The target was the bacterial cell division protein Fic. Its binding site combined helices bearing acidic, basic and hydrophobic side chains with several adjoining loops.

Target sequence: MTDLFQEPEDATPLAPDEREGLRLTWVTTRADLNAAEQDNIDKGAAWAFRARKPDLMSVEFVLQLHKRMFGDVWSWAGQYRRTERNIGIAPHMIGVQTSQLMGDAAYWLEHQTYEPTELAVRVHHKLVFIHPFPNGNGRHARMMADLVLRRLGEPALSWGGGSLTDINDLRRAYVEALRRADREDYDALIAFSRS

Starting minibinder, 89 residues: MAETYRKLKELAKARHGEESAEIVTAFVAANYEATRIGADEEILDAYYRLLKEEFRDDPEVSALIDRYHALAKERNRRGGGISARYAPG

Predicted starting complex, target first:
Amino acid sequence: MTDLFQEPEDATPLAPDEREGLRLTWVTTRADLNAAEQDNIDKGAAWAFRARKPDLMSVEFVLQLHKRMFGDVWSWAGQYRRTERNIGIAPHMIGVQTSQLMGDAAYWLEHQTYEPTELAVRVHHKLVFIHPFPNGNGRHARMMADLVLRRLGEPALSWGGGSLTDINDLRRAYVEALRRADREDYDALIAFSRS
Amino acid sequence: MAETYRKLKELAKARHGEESAEIVTAFVAANYEATRIGADEEILDAYYRLLKEEFRDDPEVSALIDRYHALAKERNRRGGGISARYAPG
């Protein structure tokens, strides 16, 4: 029924060697995985939000955050994927494009190129577009956006969490908003992030 | 919370069979959704009373249910928990 190895926003399931990265032998259902990942993500958030002015716009931080969010559950946490996906860029370009994005984002922060919400949403979108990790890309990117907002003195976004809408309808809205952002139209994604 | 959920599921299975473990799993999934939409504490308490009724004759399972219930209420009181914003939905 529920595909344990496929995230809602990712049409491509994990490759066999990526599935073998599951550290927790008791995890056999989507509910099991959600429970384990929620606890791990809480730890990652606590670590990240406790840090005193981390270098948010560094490749090192991007990788470390993913490791802190998913490393209790997945052996590949914090490591770039090596597999082709139906979304995301070619694996050999991930390092270069992530480094370029961090440089661009550092510039945006320094020069206030965008309003805070749009800046955070753009960082989120570009990370999702690159799709650096085997899984957890959406959750990682949303946390990066909220850390950016915290740096700017702004409240975190809800990312659809305040909506009574069915989870599947929320997924569809999020994916459509991402597709519009791929075409440089961020209006839907900004609206979704606030809902 | 995951460790308490794991223990609860395993104990329910060991003492009451696979169907009971499935009830626990379905209930945790329902609790996750209720927390995501901000269901108030009274609604969450009602869900936990239903789960406890299923296992009323097993004090050890009931104690794990109470422990999970307390952890879920604490997470919910922290503003739904940071993880709610970063759930798969």

Every structure and binding outcome described here was predicted by computation rather than measured. Each design was made from, and compared with, the best design so far.

## Design 1

The binder mutations Thr25 to Ser and Arg75 to Val were made together. Thr25 had grazed target Thr29, Ala31 and Asp32, while Arg75, on helix 4, had formed salt bridges with target Asp39 and Asp42. Computed binding went down. Ser25 remained peripheral and Val75 scarcely reached the target, so the lost bridges were the likelier cause.

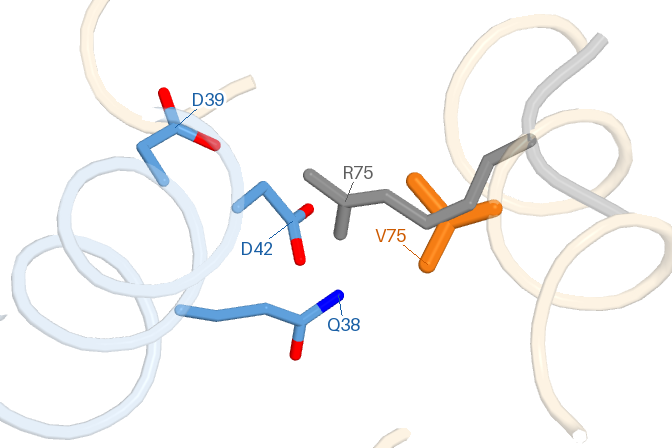
Arg75 to Val beside target Gln38, Asp39 and Asp42, with the old side chain gray, the new one orange and target residues blue. Throughout, dashed lines are the polar contacts of just the one model drawn; some don't hold up in repeat predictions, and the text doesn't count them.

## Design 2

Tyr5 to Trp accompanied Thr25 to Asp. On helix 1, Tyr5 had rested against target Trp26, Asp32 and Ala35, hydrogen-bonding to Asp32. Predicted binding was weaker. No reliable bound arrangement emerged, leaving crowding by tryptophan and repulsion between binder Asp25 and target Asp32 as conjectures.

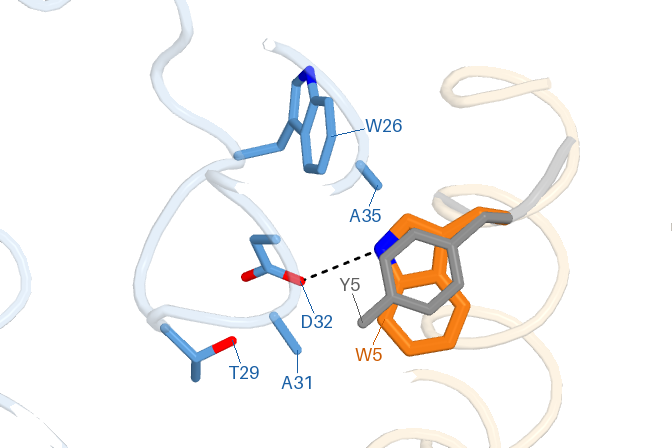
Tyr5 to Trp, with target Trp26, Asp32 and Ala35.

## Design 3

Ala2 to Tyr enlarged a helix 1 residue lying against target Trp26, Ala35 and Asp39. The result was a predicted loss. Tyr2 kept a backbone hydrogen bond to target Asp39 but touched Ala36 instead of Ala35, perhaps because the ring did not fit alanine's space.

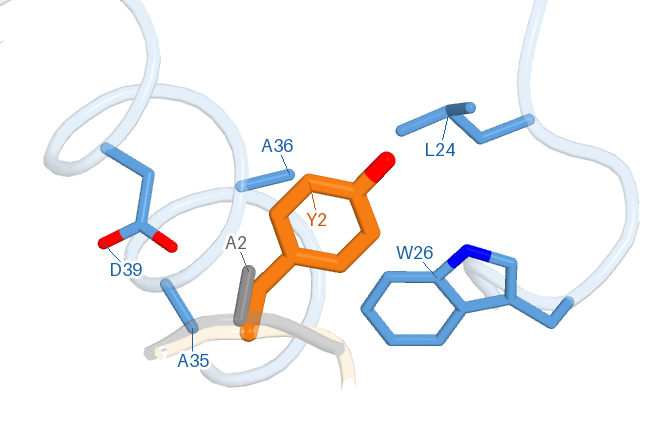
Ala2 to Tyr, with target Trp26, Ala35, Ala36 and Asp39.

## Design 4

Met1 to Asn altered the binder's first residue, whose backbone had hydrogen-bonded to target Asp39. This design was predicted to bind worse. That bond disappeared, as did binder Arg75's bridge to the same aspartate, suggesting that the two interactions were coupled.

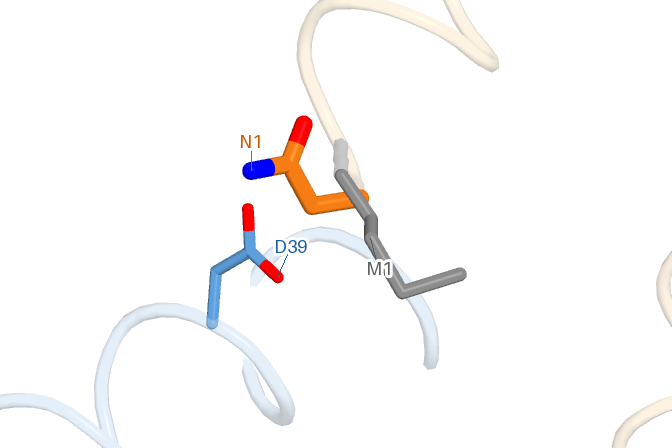
Met1 to Asn, with target Asp39.

## Design 5

Ala87 to Val lay in the binder's tail, where the backbone had hydrogen-bonded to target Arg142. The mutation was predicted to be tolerated, and the starting design remained the best so far. Valine kept the bond, which presumably depended little on the side chain.

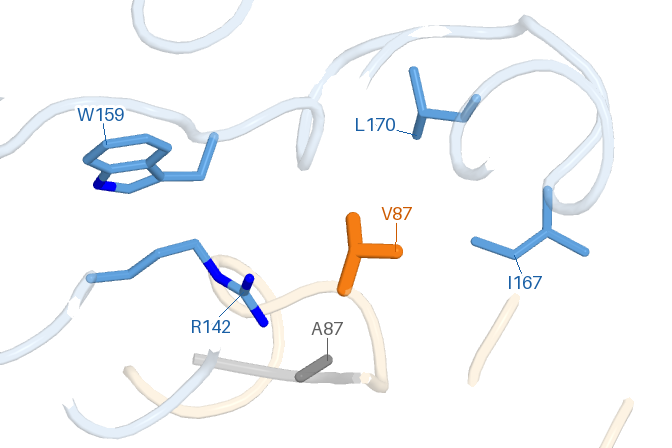
Ala87 to Val near target Arg142, with the old binder superimposed on the new pose.

## Design 6

Tyr32 to Gln replaced a helix 2 ring that had leaned on target Gln38. Computed binding went up sharply, and the mutation was carried forward. Gln32 hydrogen-bonded to target Asn34 and the backbone of Ala31, while binder Thr25 settled against target Thr29. The flexible amide apparently satisfied polar groups that the ring had missed.

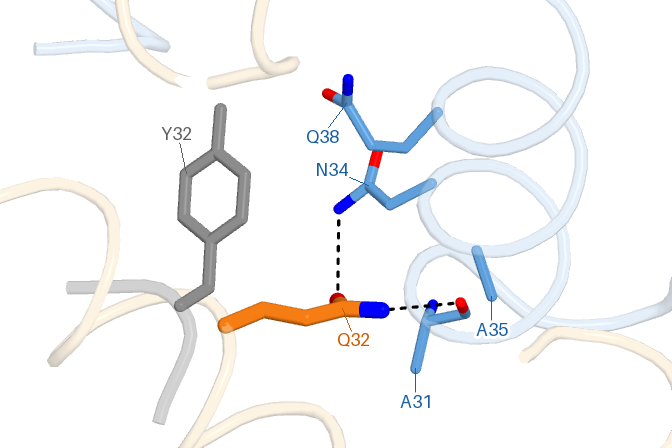
Tyr32 to Gln, with target Ala31, Asn34 and Gln38.

## Design 7

Gln32 to Glu exchanged the amide bonded to target Ala31 and Asn34 for a carboxylate. It was predicted to be damaging. Glu32 held no stable contact, and binder Thr25 lost its packing. Glutamate's side chain cannot donate a hydrogen bond to a backbone carbonyl, which probably explained the difference.

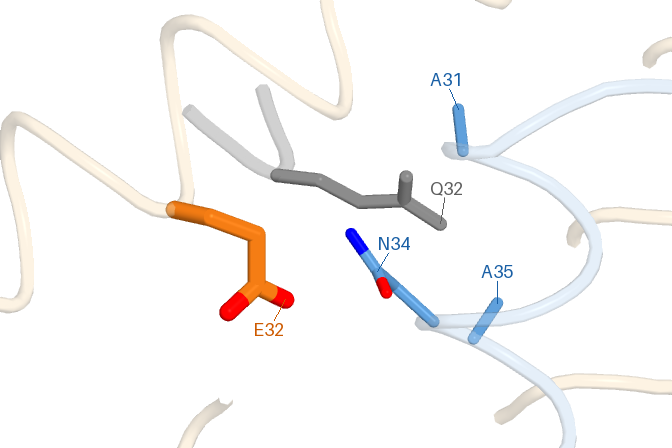
Gln32 to Glu, with target Ala31, Asn34 and Ala35.

## Design 8

Gln32 to Glu was next paired with Gly89 to Leu, at a terminal position lacking any steady partner. Predicted binding was about level with design 6, which remained the best so far. Glu32 only brushed the target, but Leu89 lay against target Arg142, Arg171, Tyr174 and Phe192. Comparison with design 7 suggested that this hydrophobic packing offset the cost of glutamate.

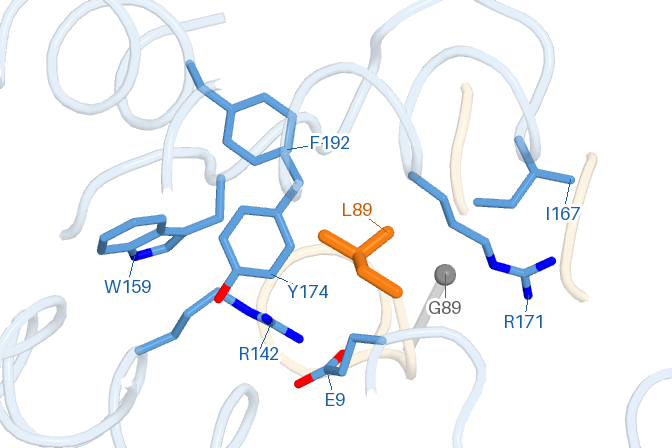
Gly89 to Leu near target Arg142, Arg171, Tyr174 and Phe192, with the old binder superimposed.

## Design 9

Arg36 to Phe was combined with Tyr86 to Arg. Arg36, on helix 2, had touched target Ile167; Tyr86, on helix 5, had contacted target Ile41, Arg142 and Met143 and hydrogen-bonded to Asp146. Computed binding changed little, and neither mutation was kept. The binder shifted: Phe36 met target Ile167 and Leu170, Arg86 made almost no contact, and binder Arg85 lost its bridge to target Asp146. The new packing may have compensated, but the effects could not be separated.

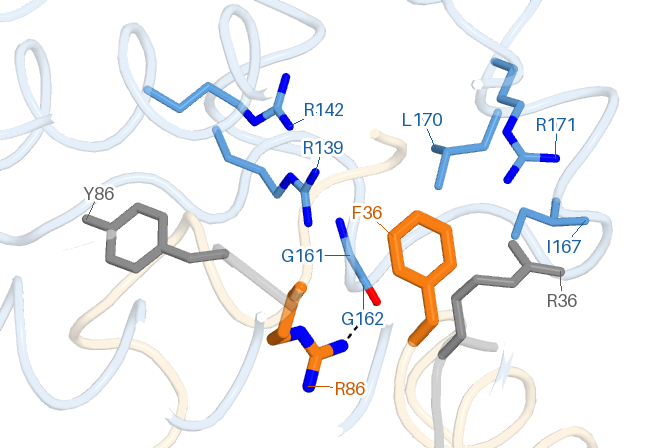
Arg36 to Phe and Tyr86 to Arg, with target Arg142, Gly161, Ile167 and Leu170.

## Design 10

Gly38 to Tyr and Gly89 to Leu changed two loop residues without stable target contacts. The pair gave a predicted gain and was carried forward. Tyr38 found no lasting partner, whereas Leu89 nestled among target Arg142, Leu170, Tyr174 and Phe192. Together with designs 7 and 8, this pointed to leucine as the likely contributor.

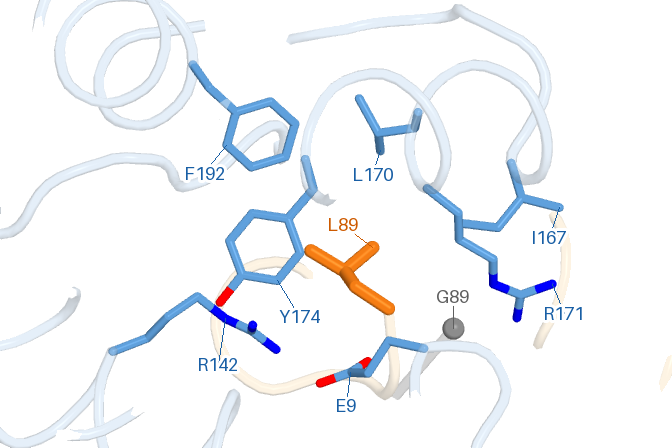
Gly89 to Leu near target Leu170, Tyr174 and Phe192, with the old binder superimposed.

## Design 11

Arg6 to Glu and Leu89 to Val altered residues resting on target Trp26 and the patch around target Tyr174, respectively. Predicted binding was far weaker. Glu6 still touched Trp26, but Val89 merely grazed target Arg171. Valine was probably too short for the patch, although the charge reversal may also have mattered.

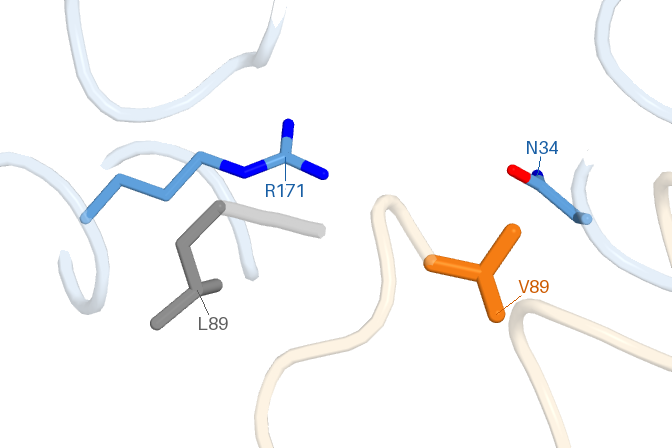
Leu89 to Val near target Asn34 and Arg171, with the old binder superimposed.

## Design 12

Ala2 to Trp revisited the position beside target Trp26, Ala35 and Asp39. Computed binding fell. Trp2 retained those contacts and added target Ala36, but binder Glu3 came close to the like-charged target Asp39. As with tyrosine, a large ring may have disturbed the seating of helix 1.

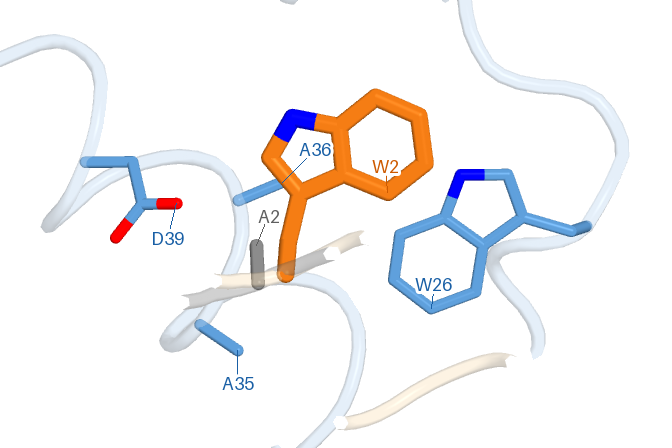
Ala2 to Trp, with target Trp26, Ala35, Ala36 and Asp39.

## Design 13

Glu33 to Gln, on helix 2, came with Tyr38 to Gly. Glu33 had skimmed target Ile167, and Tyr38 had lacked a steady contact. The combination was predicted to be advantageous and became the best design so far. Gln33 packed against target Ile167, and Gly38 formed a backbone hydrogen bond with target Gly161. Binder Arg36 bonded to the backbone of target Trp159 and regained Ile167, despite nearing the positive Arg142. Removing charge and bulk together may have let this region sit closer.

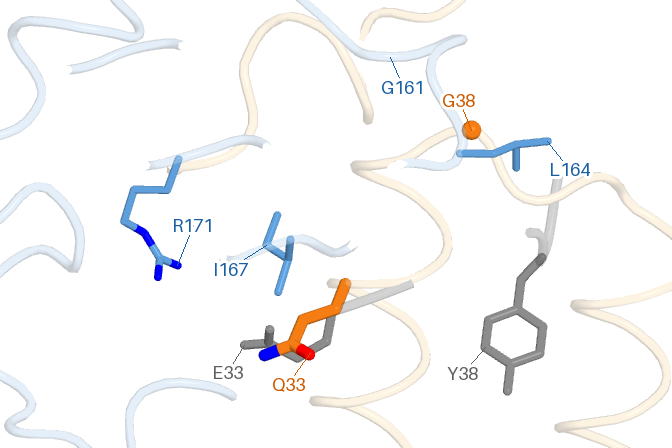
Glu33 to Gln and Tyr38 to Gly, with target Gly161 and Ile167.

## Design 14

Arg85 to Glu reversed a helix 5 charge that had paired with target Asp146, its side chain lying along target Ala156 through Trp159. The design was predicted to bind worse. Glu85 lost these interactions, plausibly repelled by the aspartate, and binder Leu89 lost a backbone hydrogen bond to target Arg171.

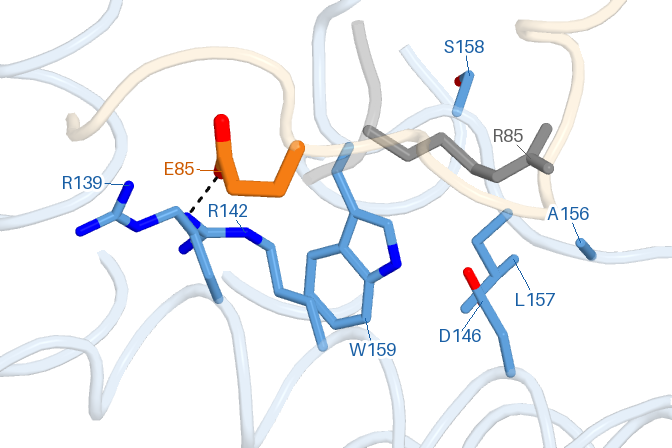
Arg85 to Glu, with target Arg142, Asp146 and Ala156 through Trp159.

## Design 15

Met1 to Lys was joined by Thr25 to Leu. The Met1 backbone had bonded to target Asp39, and Thr25, on helix 2, had touched target Thr29. A large predicted loss followed. Both contacts survived and Leu25 added target Ala31, so the local contacts offered no explanation. Farther away, binder Arg36 and Ile37 lost hydrogen bonds to the target backbone, possibly reflecting displacement of helix 2.

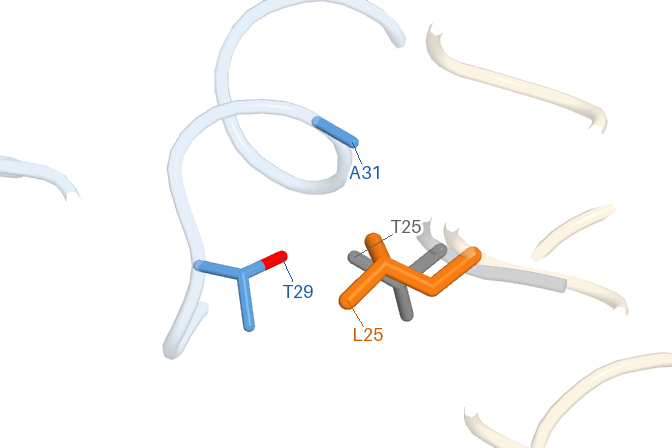
Thr25 to Leu, with target Thr29 and Ala31.

## Design 16

Ile37 to Pro changed the end of helix 2, where isoleucine had contacted target Leu164, Thr165 and Ile167 and shared a backbone hydrogen bond with Leu164. Computed binding went down steeply. Pro37 touched only target Gly161, and binder Arg36 lost its hold on target Trp159 and Ile167. Proline, which lacks an amide hydrogen and constrains the backbone, probably distorted this segment.

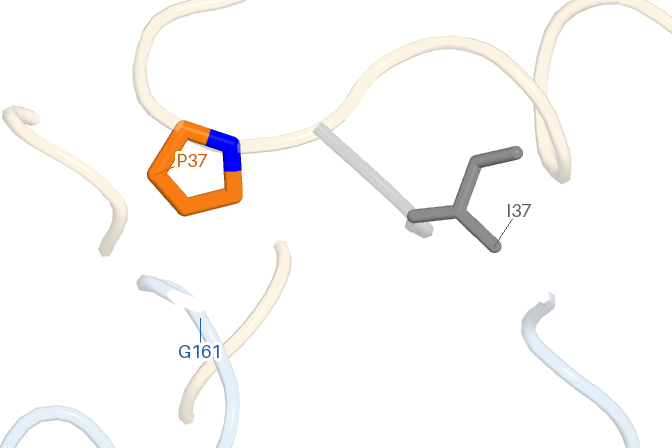
Ile37 to Pro near target Gly161, with the old binder superimposed.

## Design 17

Arg75 to Trp replaced the residue that lay on target Gln38 and bridged Asp39 and Asp42. Predicted binding weakened. Trp75 kept the Gln38 contact and hydrogen-bonded to Asp42, but formed no salt bridge. Consistent with design 1, this acidic pair appeared to prefer a positive partner.

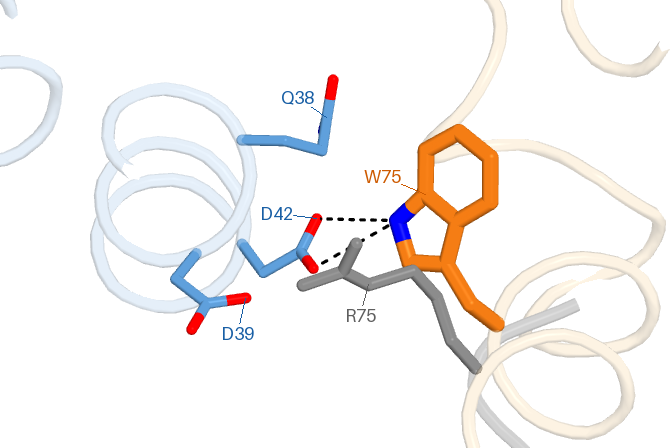
Arg75 to Trp, with target Gln38, Asp39 and Asp42.

## What the predictions favored

Design 13 was the best overall and was predicted to bind far better than the start, from which it differed by Tyr32 to Gln, Glu33 to Gln and Gly89 to Leu.

Final sequence: MAETYRKLKELAKARHGEESAEIVTAFVAANQQATRIGADEEILDAYYRLLKEEFRDDPEVSALIDRYHALAKERNRRGGGISARYAPL

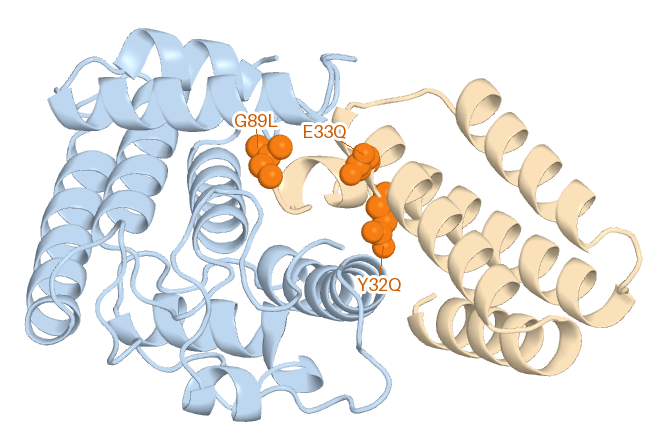
The final complex, with the target pale blue, the binder pale orange and side chains differing from the start as orange spheres.

The predictions favored a neutral amide at binder position 32, facing target Ala31 and Asn34, and a leucine at 89, long enough to reach target Leu170, Tyr174 and Phe192. They also favored arginines at binder positions 75 and 85, opposite the target's aspartates. Around the target loop containing Gly161 and Leu164, the preferred binder combined Ile37 with Gln33 and Gly38, the last two supported only as a pair. Binder Met1 and a small Ala2 suited the surface near target Asp39, while binder Tyr5 and Tyr86 supplied packing and hydrogen bonds, though neither was varied alone. The predictions disfavored large rings at binder position 2, asparagine at 1, acids at 32 or 85, proline at 37 and loss of charge at 75.